A tryptophan on a beta strand marks the binding site of this bacterial FHA domain-containing protein. Around it lie a pair of aspartates, a proline-rich loop and a strand with backbone groups available for hydrogen bonding.

Target sequence: MPDAPAPDAPAPETQEAPVAPPQRRPRHTPPSRALAQAWVVELWVDPDWYAVQQTAETIPSPGVPDIVLLTRSSALVGRPSGSLGARPDVDAGIDSAVSRRHAQLTSDGRRWWIEDLGSSNGTFVGTVGEPLPSTPITPGQRVELDRDDRIYVGAWTRLVLRPATESEQRGTG

The starting design is a 63-residue minibinder with an N-terminal loop and two helices: QQRLRLPQFDTREEFEAYVREYEREFRLMAKRNPRLRPYYEQQYRQFNQELRSYWDDYFRRQQ

Structure prediction before any mutation:
Amino acid sequence: MPDAPAPDAPAPETQEAPVAPPQRRPRHTPPSRALAQAWVVELWVDPDWYAVQQTAETIPSPGVPDIVLLTRSSALVGRPSGSLGARPDVDAGIDSAVSRRHAQLTSDGRRWWIEDLGSSNGTFVGTVGEPLPSTPITPGQRVELDRDDRIYVGAWTRLVLRPATESEQRGTG
Amino acid sequence: QQRLRLPQFDTREEFEAYVREYEREFRLMAKRNPRLRPYYEQQYRQFNQELRSYWDDYFRRQQ
């Protein structure tokens, strides 16, 4: 039973209810599921990607990645939005060319896909050791990721997806 | 989702495997764009200062 996420609300407790799908079994929105094996997204600064993007932004120069633990089968990649009260699961907000809702990572527990959510600057998938991708993935189309794929977003951000180590899965960050 | 400070390892072997993959990728990226080699070398130096020094020291103390 979907429902419009736009409640009209206030006194609209005249809304439904009574009639409403009184609560038998939940049938709503399947949630992001917990993964048996945790994964990590590493967020790297990529100077080669930066050079191609021809942006006026100053590129940072960190030599270690930011690390995000992924324990659920769905993760939003993006930049925080204060006005929407939303935080992405993979926060790439240091890169201002990343959209608030940029891309969605999804998993069946073993494989991962990425889907661009209509980002302003696109989501690009390339293979390590090959030329940088020049064509973004088609928005709304899920692309399966393999071990040697790298994801490029924003002005300089490269994402690397890998299984978490045992230590990382324990959350000792 | 949870943000971690650094990649985490239980054993020296895991850490060394991670470092080997990083070094392989570093060489491939520097080959792809030789004009950026100084930048990649600076990143590699920072990687050594922040990650390798930390984990080498950690594992040395466990022996």
């Amino acid at each position: 039973m979907p429902d419009a996420p736009a409640p009209d609300a206030p006194a609209p407790e005249t809304q439904e209810a009574p009639v409403a799908p009184p609560q038998r079994r939940p049938r709503h929105t399947p949630p992001s599921r917990a993964l048996a094996q945790a994964w990590v997204v590493e967020l790297w600064v990529d100077p080669d990607w930066y050079a191609v993007q021809q942006t006026a932004e100053t590129i940072p120069s960190p030599g270690v990645p930011d690390i995000v633990l992924l324990t659920r089968s769905s993760a939003l990649v993006g930049r925080p939005s204060g006005s929407l009260g939303a935080r992405p699961d993979v926060d790439a907000g240091i890169d201002s060319a990343v959209s608030r809702r940029h891309a969605q990572l999804t998993s069946d527990g073993r494989r991962w896909w990425i889907e661009d959510l209509g980002s302003s600057n696109g989501t690009f998938v390339g293979t390590v050791g090959e030329p940088l991708p020049s064509t973004p993935i088609t928005p709304g189309q899920r692309v399966e990721l393999d071990r040697d794929d790298r994801i490029y977003v924003g002005a300089w951000t490269r994402l690397v997806l890998r299984p978490a180590t045992e230590s990382e899965q324990r959350g000792t960050g | 989702q949870q943000r971690l400070r650094l990649p985490q390892f239980d054993t020296r072997e895991e850490f060394e495997a991670y470092v080997r993959e990083y070094e392989r990728e570093f060489r491939l990226m520097a080959k792809r764009n030789p004009r950026l080699r100084p930048y990649y070398e600076q990143q590699y130096r920072q990687f050594n200062q922040e990650l390798r020094s930390y984990w080498d020291d950690y594992f040395r103390r466990q022996q």

All structures here are computer models, and every effect on binding is predicted from them rather than measured. Each trial mutates the reference, the best binder so far.

## Trial 1: Gln1

Glycine in place of Gln1 is predicted to strengthen binding. The glutamine has no stable contact, whereas glycine makes a backbone-to-backbone hydrogen bond with target Asp89, perhaps because it can approach more closely without a side chain. This design becomes the reference.

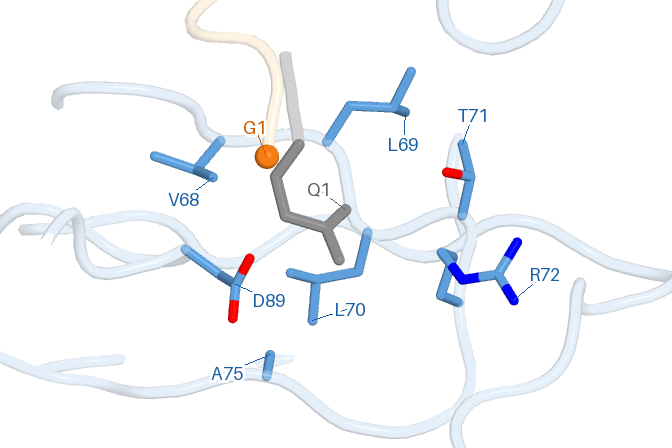
Glycine (orange, new) in place of Gln1 (gray, old), with target residues including Leu69 and Asp89 in blue. Each close-up shows one of several predicted models, with close polar atoms joined by dashes; only those that persist from model to model count as bonds in the text.

## Trial 2: Arg32 and Gln43

Asparagine in place of Arg32, with isoleucine in place of Gln43, is computed to be strongly affinity-reducing. In the reference, Arg32 forms a salt bridge with target Asp48, and Gln43 hydrogen-bonds to the backbone of target Val45. Asparagine lacks the charge and isoleucine the amide, and the variant cannot be placed reliably.

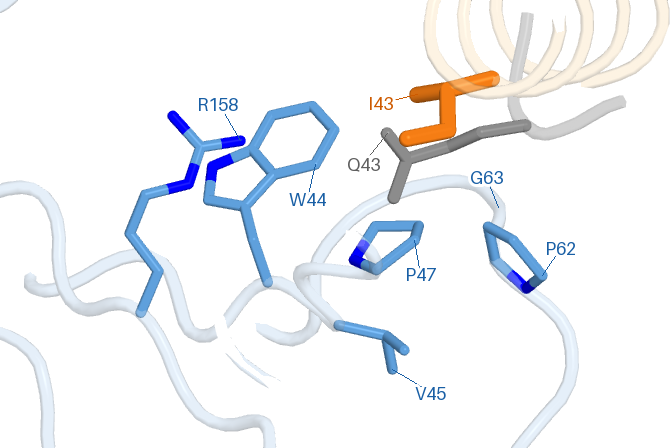
Isoleucine in place of Gln43, near target Trp44, Val45 and Pro62.

## Trial 3: Arg32 and Asn33

Modeled here are lysines in place of Arg32 and Asn33, and they appear to impair binding severely. Both original residues engage target Asp48. The binder now sits differently, with Lys32 unpartnered and Lys33 bridging to target Asp146 and Asp148. Positive charge alone seems insufficient to hold the original arrangement.

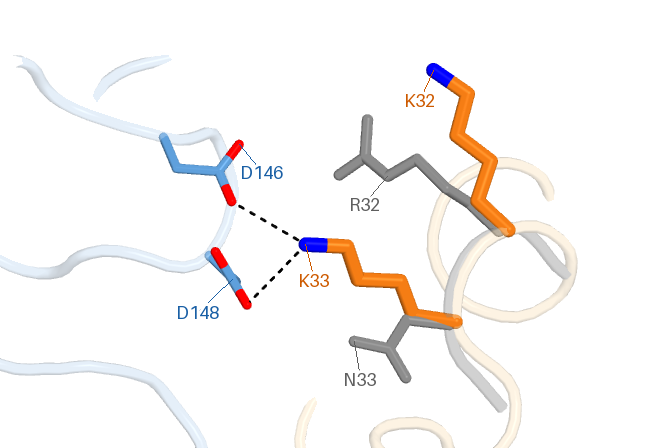
Lysines in place of Arg32 and Asn33, with target Asp146 and Asp148 and the old binder superimposed on the new pose.

## Trial 4: Pro7 and Tyr40

Glutamine in place of Pro7 and phenylalanine in place of Tyr40 greatly weaken predicted binding, leaving the pose uncertain. The pair removes a rigid ring resting on target Ile67 and a hydroxyl bonded to target Asp46. Either loss could be responsible.

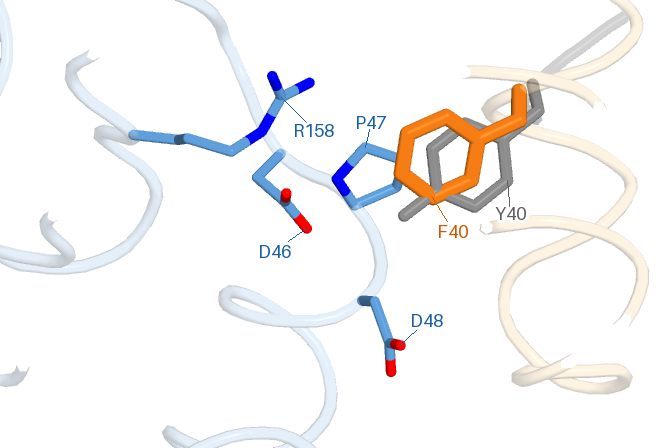
Phenylalanine in place of Tyr40, overlaid on the earlier pose near target Asp46 and Pro47.

## Trial 5: Gln8 and Arg32

For glutamate in place of Gln8 with glutamine in place of Arg32, the prediction is much lower affinity. Position 8 keeps its backbone hydrogen bonds to target Thr165 and Glu168. Gln32 still bonds to the backbone of target Glu130 but loses the Asp48 salt bridge and Leu132 contact. Both mutations also make the binder more negative beside acidic target surfaces, a plausible cost.

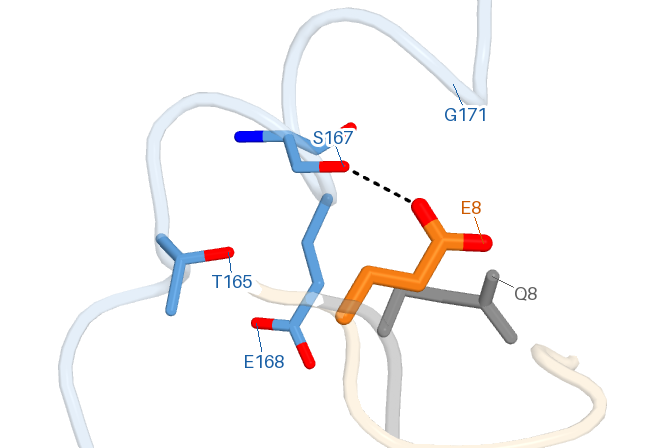
Glutamate in place of Gln8, near target Thr165, Ser167 and Glu168.

## Trial 6: Pro7 and Tyr18

The model with arginine in place of Pro7 and aspartate in place of Tyr18 appears to bind far less well, and its placement is unreliable. Proline's fit against target Ile67 is presumably lost, and aspartate may repel target Glu42, to which the tyrosine hydrogen-bonds.

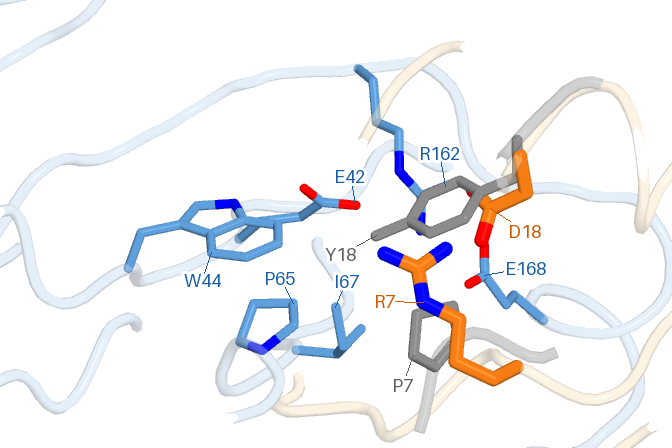
Arginine in place of Pro7 and aspartate in place of Tyr18, overlaid on the earlier pose near target Ile67 and Glu42.

## Trial 7: Phe9

Aspartate in place of Phe9 is expected to weaken binding sharply. The ring lies against target Thr165, and a small charged group probably cannot replace that packing. No dependable pose emerges.

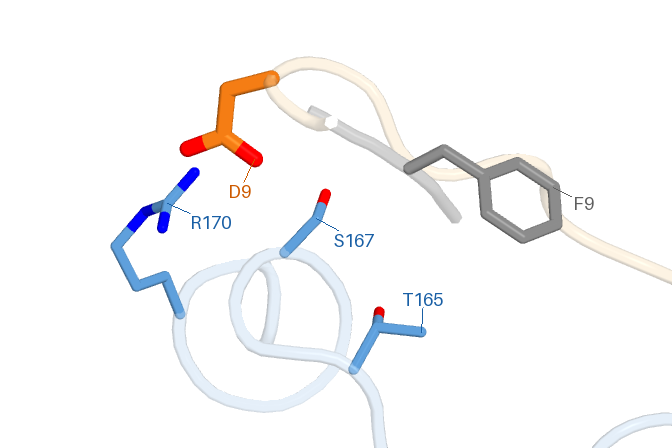
Aspartate in place of Phe9, overlaid on the earlier pose near target Thr165, Ser167 and Arg170.

## Trial 8: Leu28

Methionine in place of Leu28 is predicted to be strongly affinity-reducing. The longer, more flexible side chain retains leucine's contact with target Gly129 and adds Val128, while binder Glu21 gains a salt bridge to target Arg147. These contacts do not explain the decline.

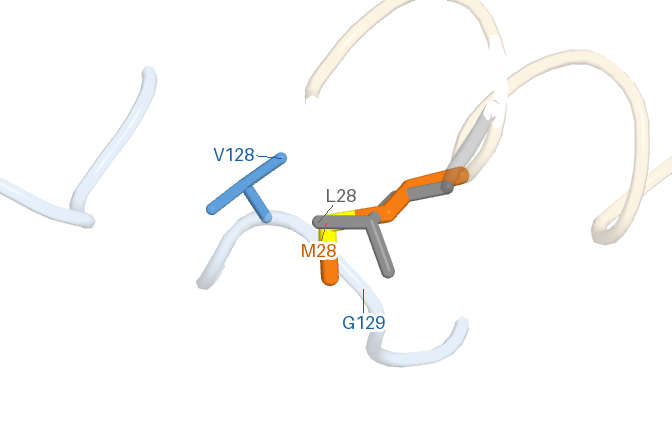
Methionine in place of Leu28, beside target Val128 and Gly129.

## Trial 9: Arg3

Modeling glutamine in place of Arg3 suggests impaired binding. Arginine pairs with target Asp66, whereas neutral glutamine only grazes that strand. The missing salt bridge is the likely cause.

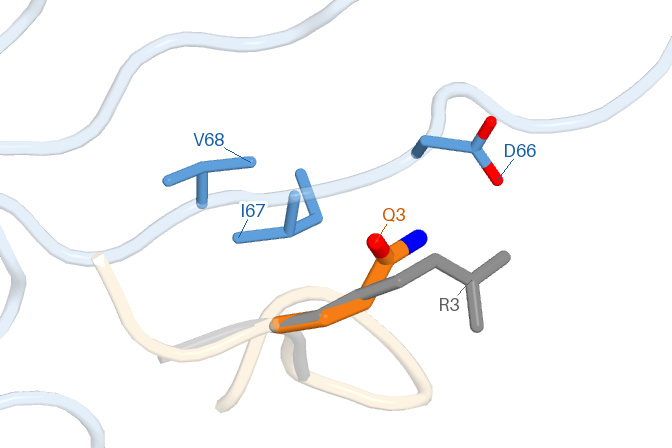
Glutamine in place of Arg3, alongside target Asp66, Ile67 and Val68.

## Trial 10: Gln43

Leucine in place of Gln43 greatly weakens computed binding. Leucine rests against target Pro47 and Pro62 but cannot make glutamine's hydrogen bond to the Val45 backbone. Binder Arg32 and Gln46 also each lose a bond to the target backbone. Position 43 seems to need a polar tip, consistent with the isoleucine in trial 2.

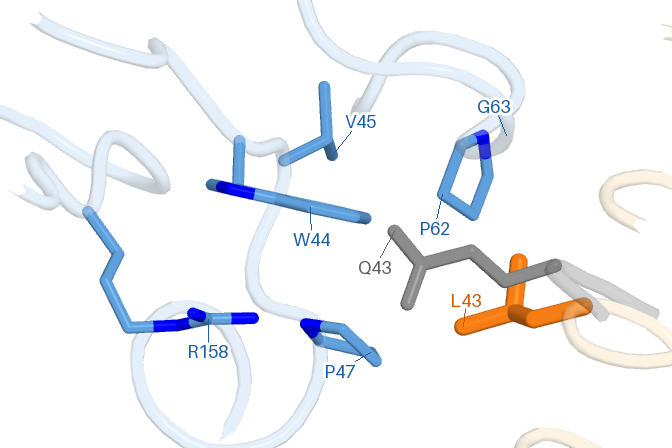
Leucine in place of Gln43, among target Trp44, Val45, Pro47 and Pro62.

## Trial 11: Leu6 and Gln46

Glutamate in place of Leu6, with asparagine in place of Gln46, brings a large drop in predicted affinity. Glu6 merely brushes target Val64, where leucine packs. The shorter Asn46 reaches the backbone of target Pro62 but no longer Gly63. Either change may contribute.

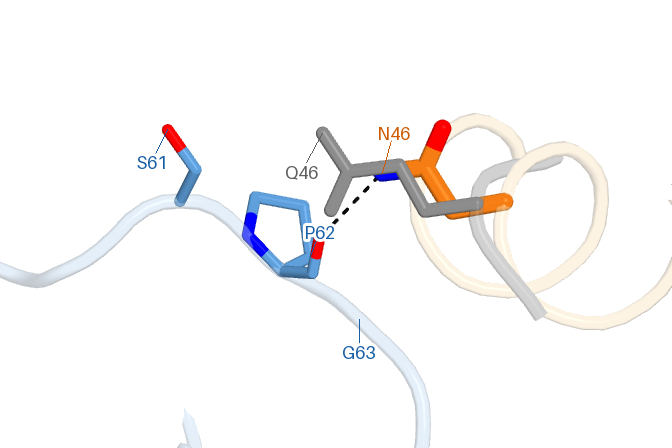
Asparagine in place of Gln46, near target Ser61, Pro62 and Gly63.

## Trial 12: Phe9

Isoleucine in place of Phe9 appears, in the model, to impair binding. It loses contact with target Thr165 and scarcely reaches Ser167. The penalty is smaller than with aspartate, suggesting that both hydrophobicity and the ring's shape matter.

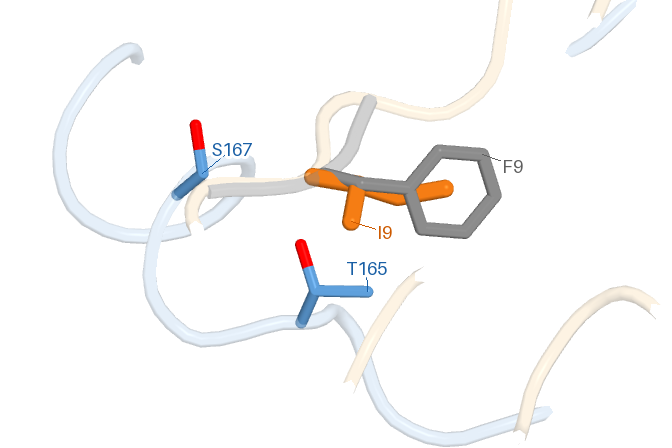
Isoleucine in place of Phe9, near target Thr165 and Ser167.

## Trial 13: Glu50 and Gln62

Phenylalanine in place of Glu50 and arginine in place of Gln62 are predicted to strengthen binding. Position 50 still meets target Val64, whose nonpolar surface should suit a ring better than a carboxylate, and binder Phe26 gains contact with target Trp44. Position 62 has no lasting partner before or after, although its new charge could help. Both mutations enter the reference.

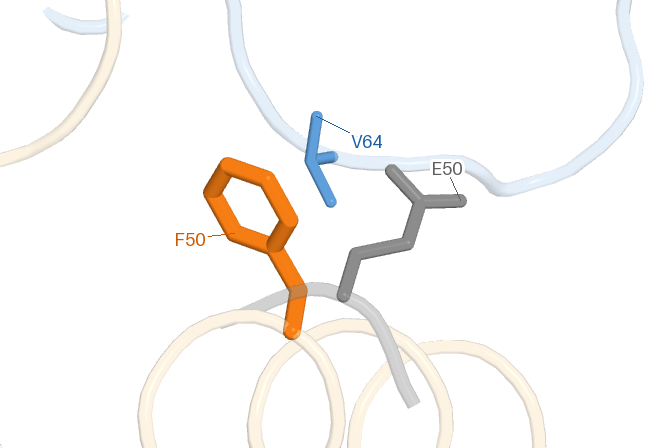
Phenylalanine in place of Glu50, beside target Val64.

## Trial 14: Met29 and Leu36

Leucine in place of Met29, with phenylalanine in place of Leu36, is computed to be affinity-enhancing. Leu29 only skims target Arg158, which methionine lies against. Phe36 keeps the contacts with target Pro47 and Asp48 and extends to Ala51. Broader coverage may explain the gain, but neither mutation is tested alone. Both are carried forward.

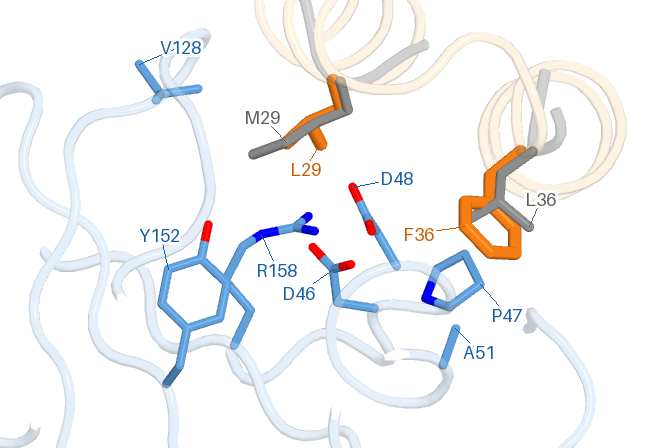
Leucine in place of Met29 and phenylalanine in place of Leu36, with target Pro47, Asp48, Ala51 and Arg158.

## Trial 15: Gly1

Modeled next is asparagine in place of Gly1, which appears to leave binding essentially unaffected. A hydrogen bond to the backbone of target Pro88 replaces the one to Asp89, apparently an even trade. The reference keeps glycine.

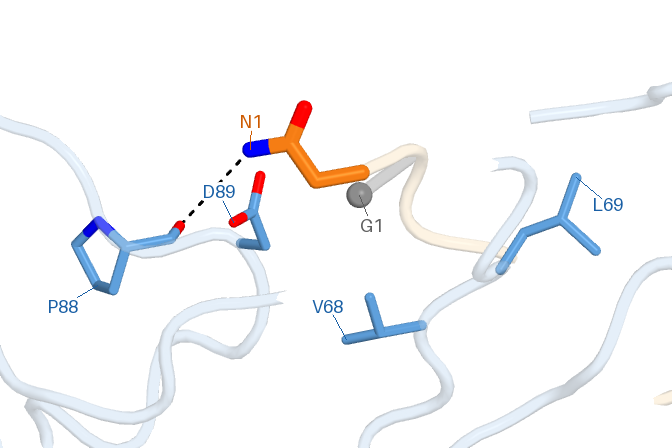
Asparagine in place of Gly1, near target Pro88 and Asp89.

## Trial 16: Leu4 and Tyr40

Proline in place of Leu4 and phenylalanine in place of Tyr40 are expected to weaken binding greatly, and they yield no trustworthy pose. Leu4 pairs backbone to backbone with target Ile67, which proline, lacking an amide hydrogen, could disrupt. The hydroxyl that bonds to target Asp46 is also removed, but as in trial 4 its role is not isolated.

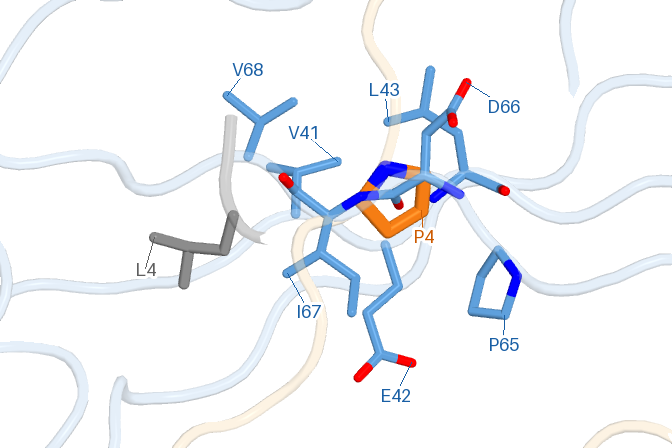
Proline in place of Leu4, overlaid on the earlier pose near target Asp66, Ile67 and Val68.

## Trial 17: Leu4 and Leu28

Isoleucine in place of Leu4, with phenylalanine in place of Leu28, is predicted to be strongly affinity-reducing. Ile4 preserves leucine's contacts, while position 28 shifts from target Val128 to Gly129, and binder Arg32 loses a hydrogen bond to target Tyr152. The ring may unsettle this region, though isoleucine's branching could also contribute.

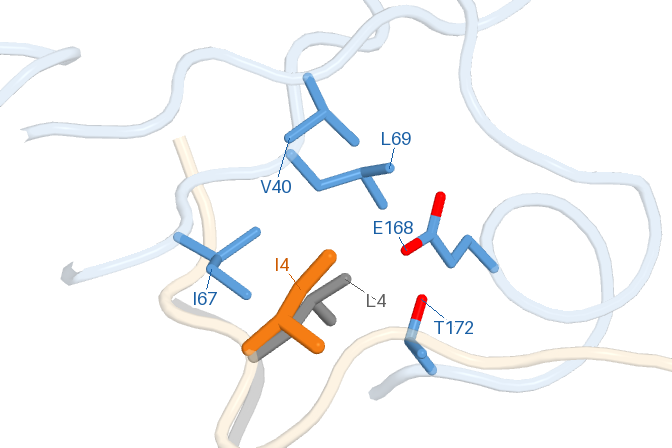
Isoleucine in place of Leu4, among target Ile67, Leu69 and Glu168.

## Trial 18: Asp10 and Leu29

The model with serine in place of Asp10 and aspartate in place of Leu29 indicates impaired binding. Position 10 loses its salt bridge to target Arg170, while Asp29 gains one to target Arg158. Binder Phe26 also leaves target Trp44, so the new ion pair seemingly fails to offset the losses.

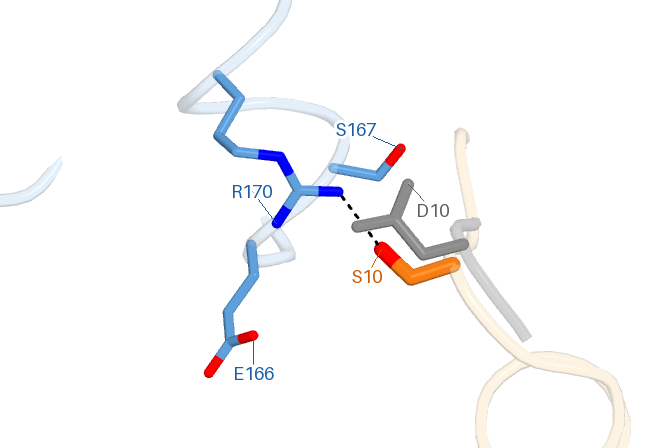
Serine in place of Asp10, near target Glu166, Ser167 and Arg170.

## The resulting design

The best design comes from trial 14 and carries Gly1, Leu29, Phe36, Phe50 and Arg62. Its interface is modeled with confidence, and it is predicted to bind far better than the starting design.

Final sequence: GQRLRLPQFDTREEFEAYVREYEREFRLLAKRNPRFRPYYEQQYRQFNQFLRSYWDDYFRRRQ

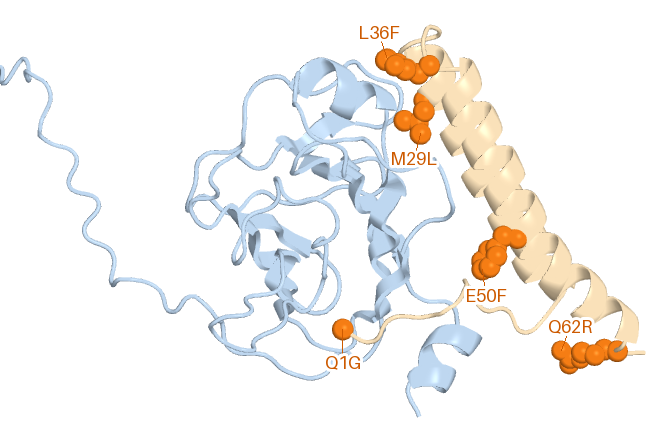
The final complex, with the target pale blue, the binder pale orange and the mutated side chains as orange spheres.

The predictions favor binder arginines at positions 3 and 32, facing target Asp66 and the Asp46/Asp48 pair, and a glutamine at 43 that reaches the target backbone beside Trp44. They also favor phenylalanine at 9 and leucine at 28. Evidence from paired mutations supports aromatic rings at 36 and 50, over target Pro47 and Val64, and keeping binder Leu4, Leu6, Pro7, Asp10, Asn33, Tyr40 and Gln46.

They disfavor removing the arginine salt bridges, putting acids at packing positions such as 6 and 9, and replacing hydrogen-bonding side chains at 40 or 43 with nonpolar ones. At position 28, even a conservative exchange that adds contacts can lower predicted affinity.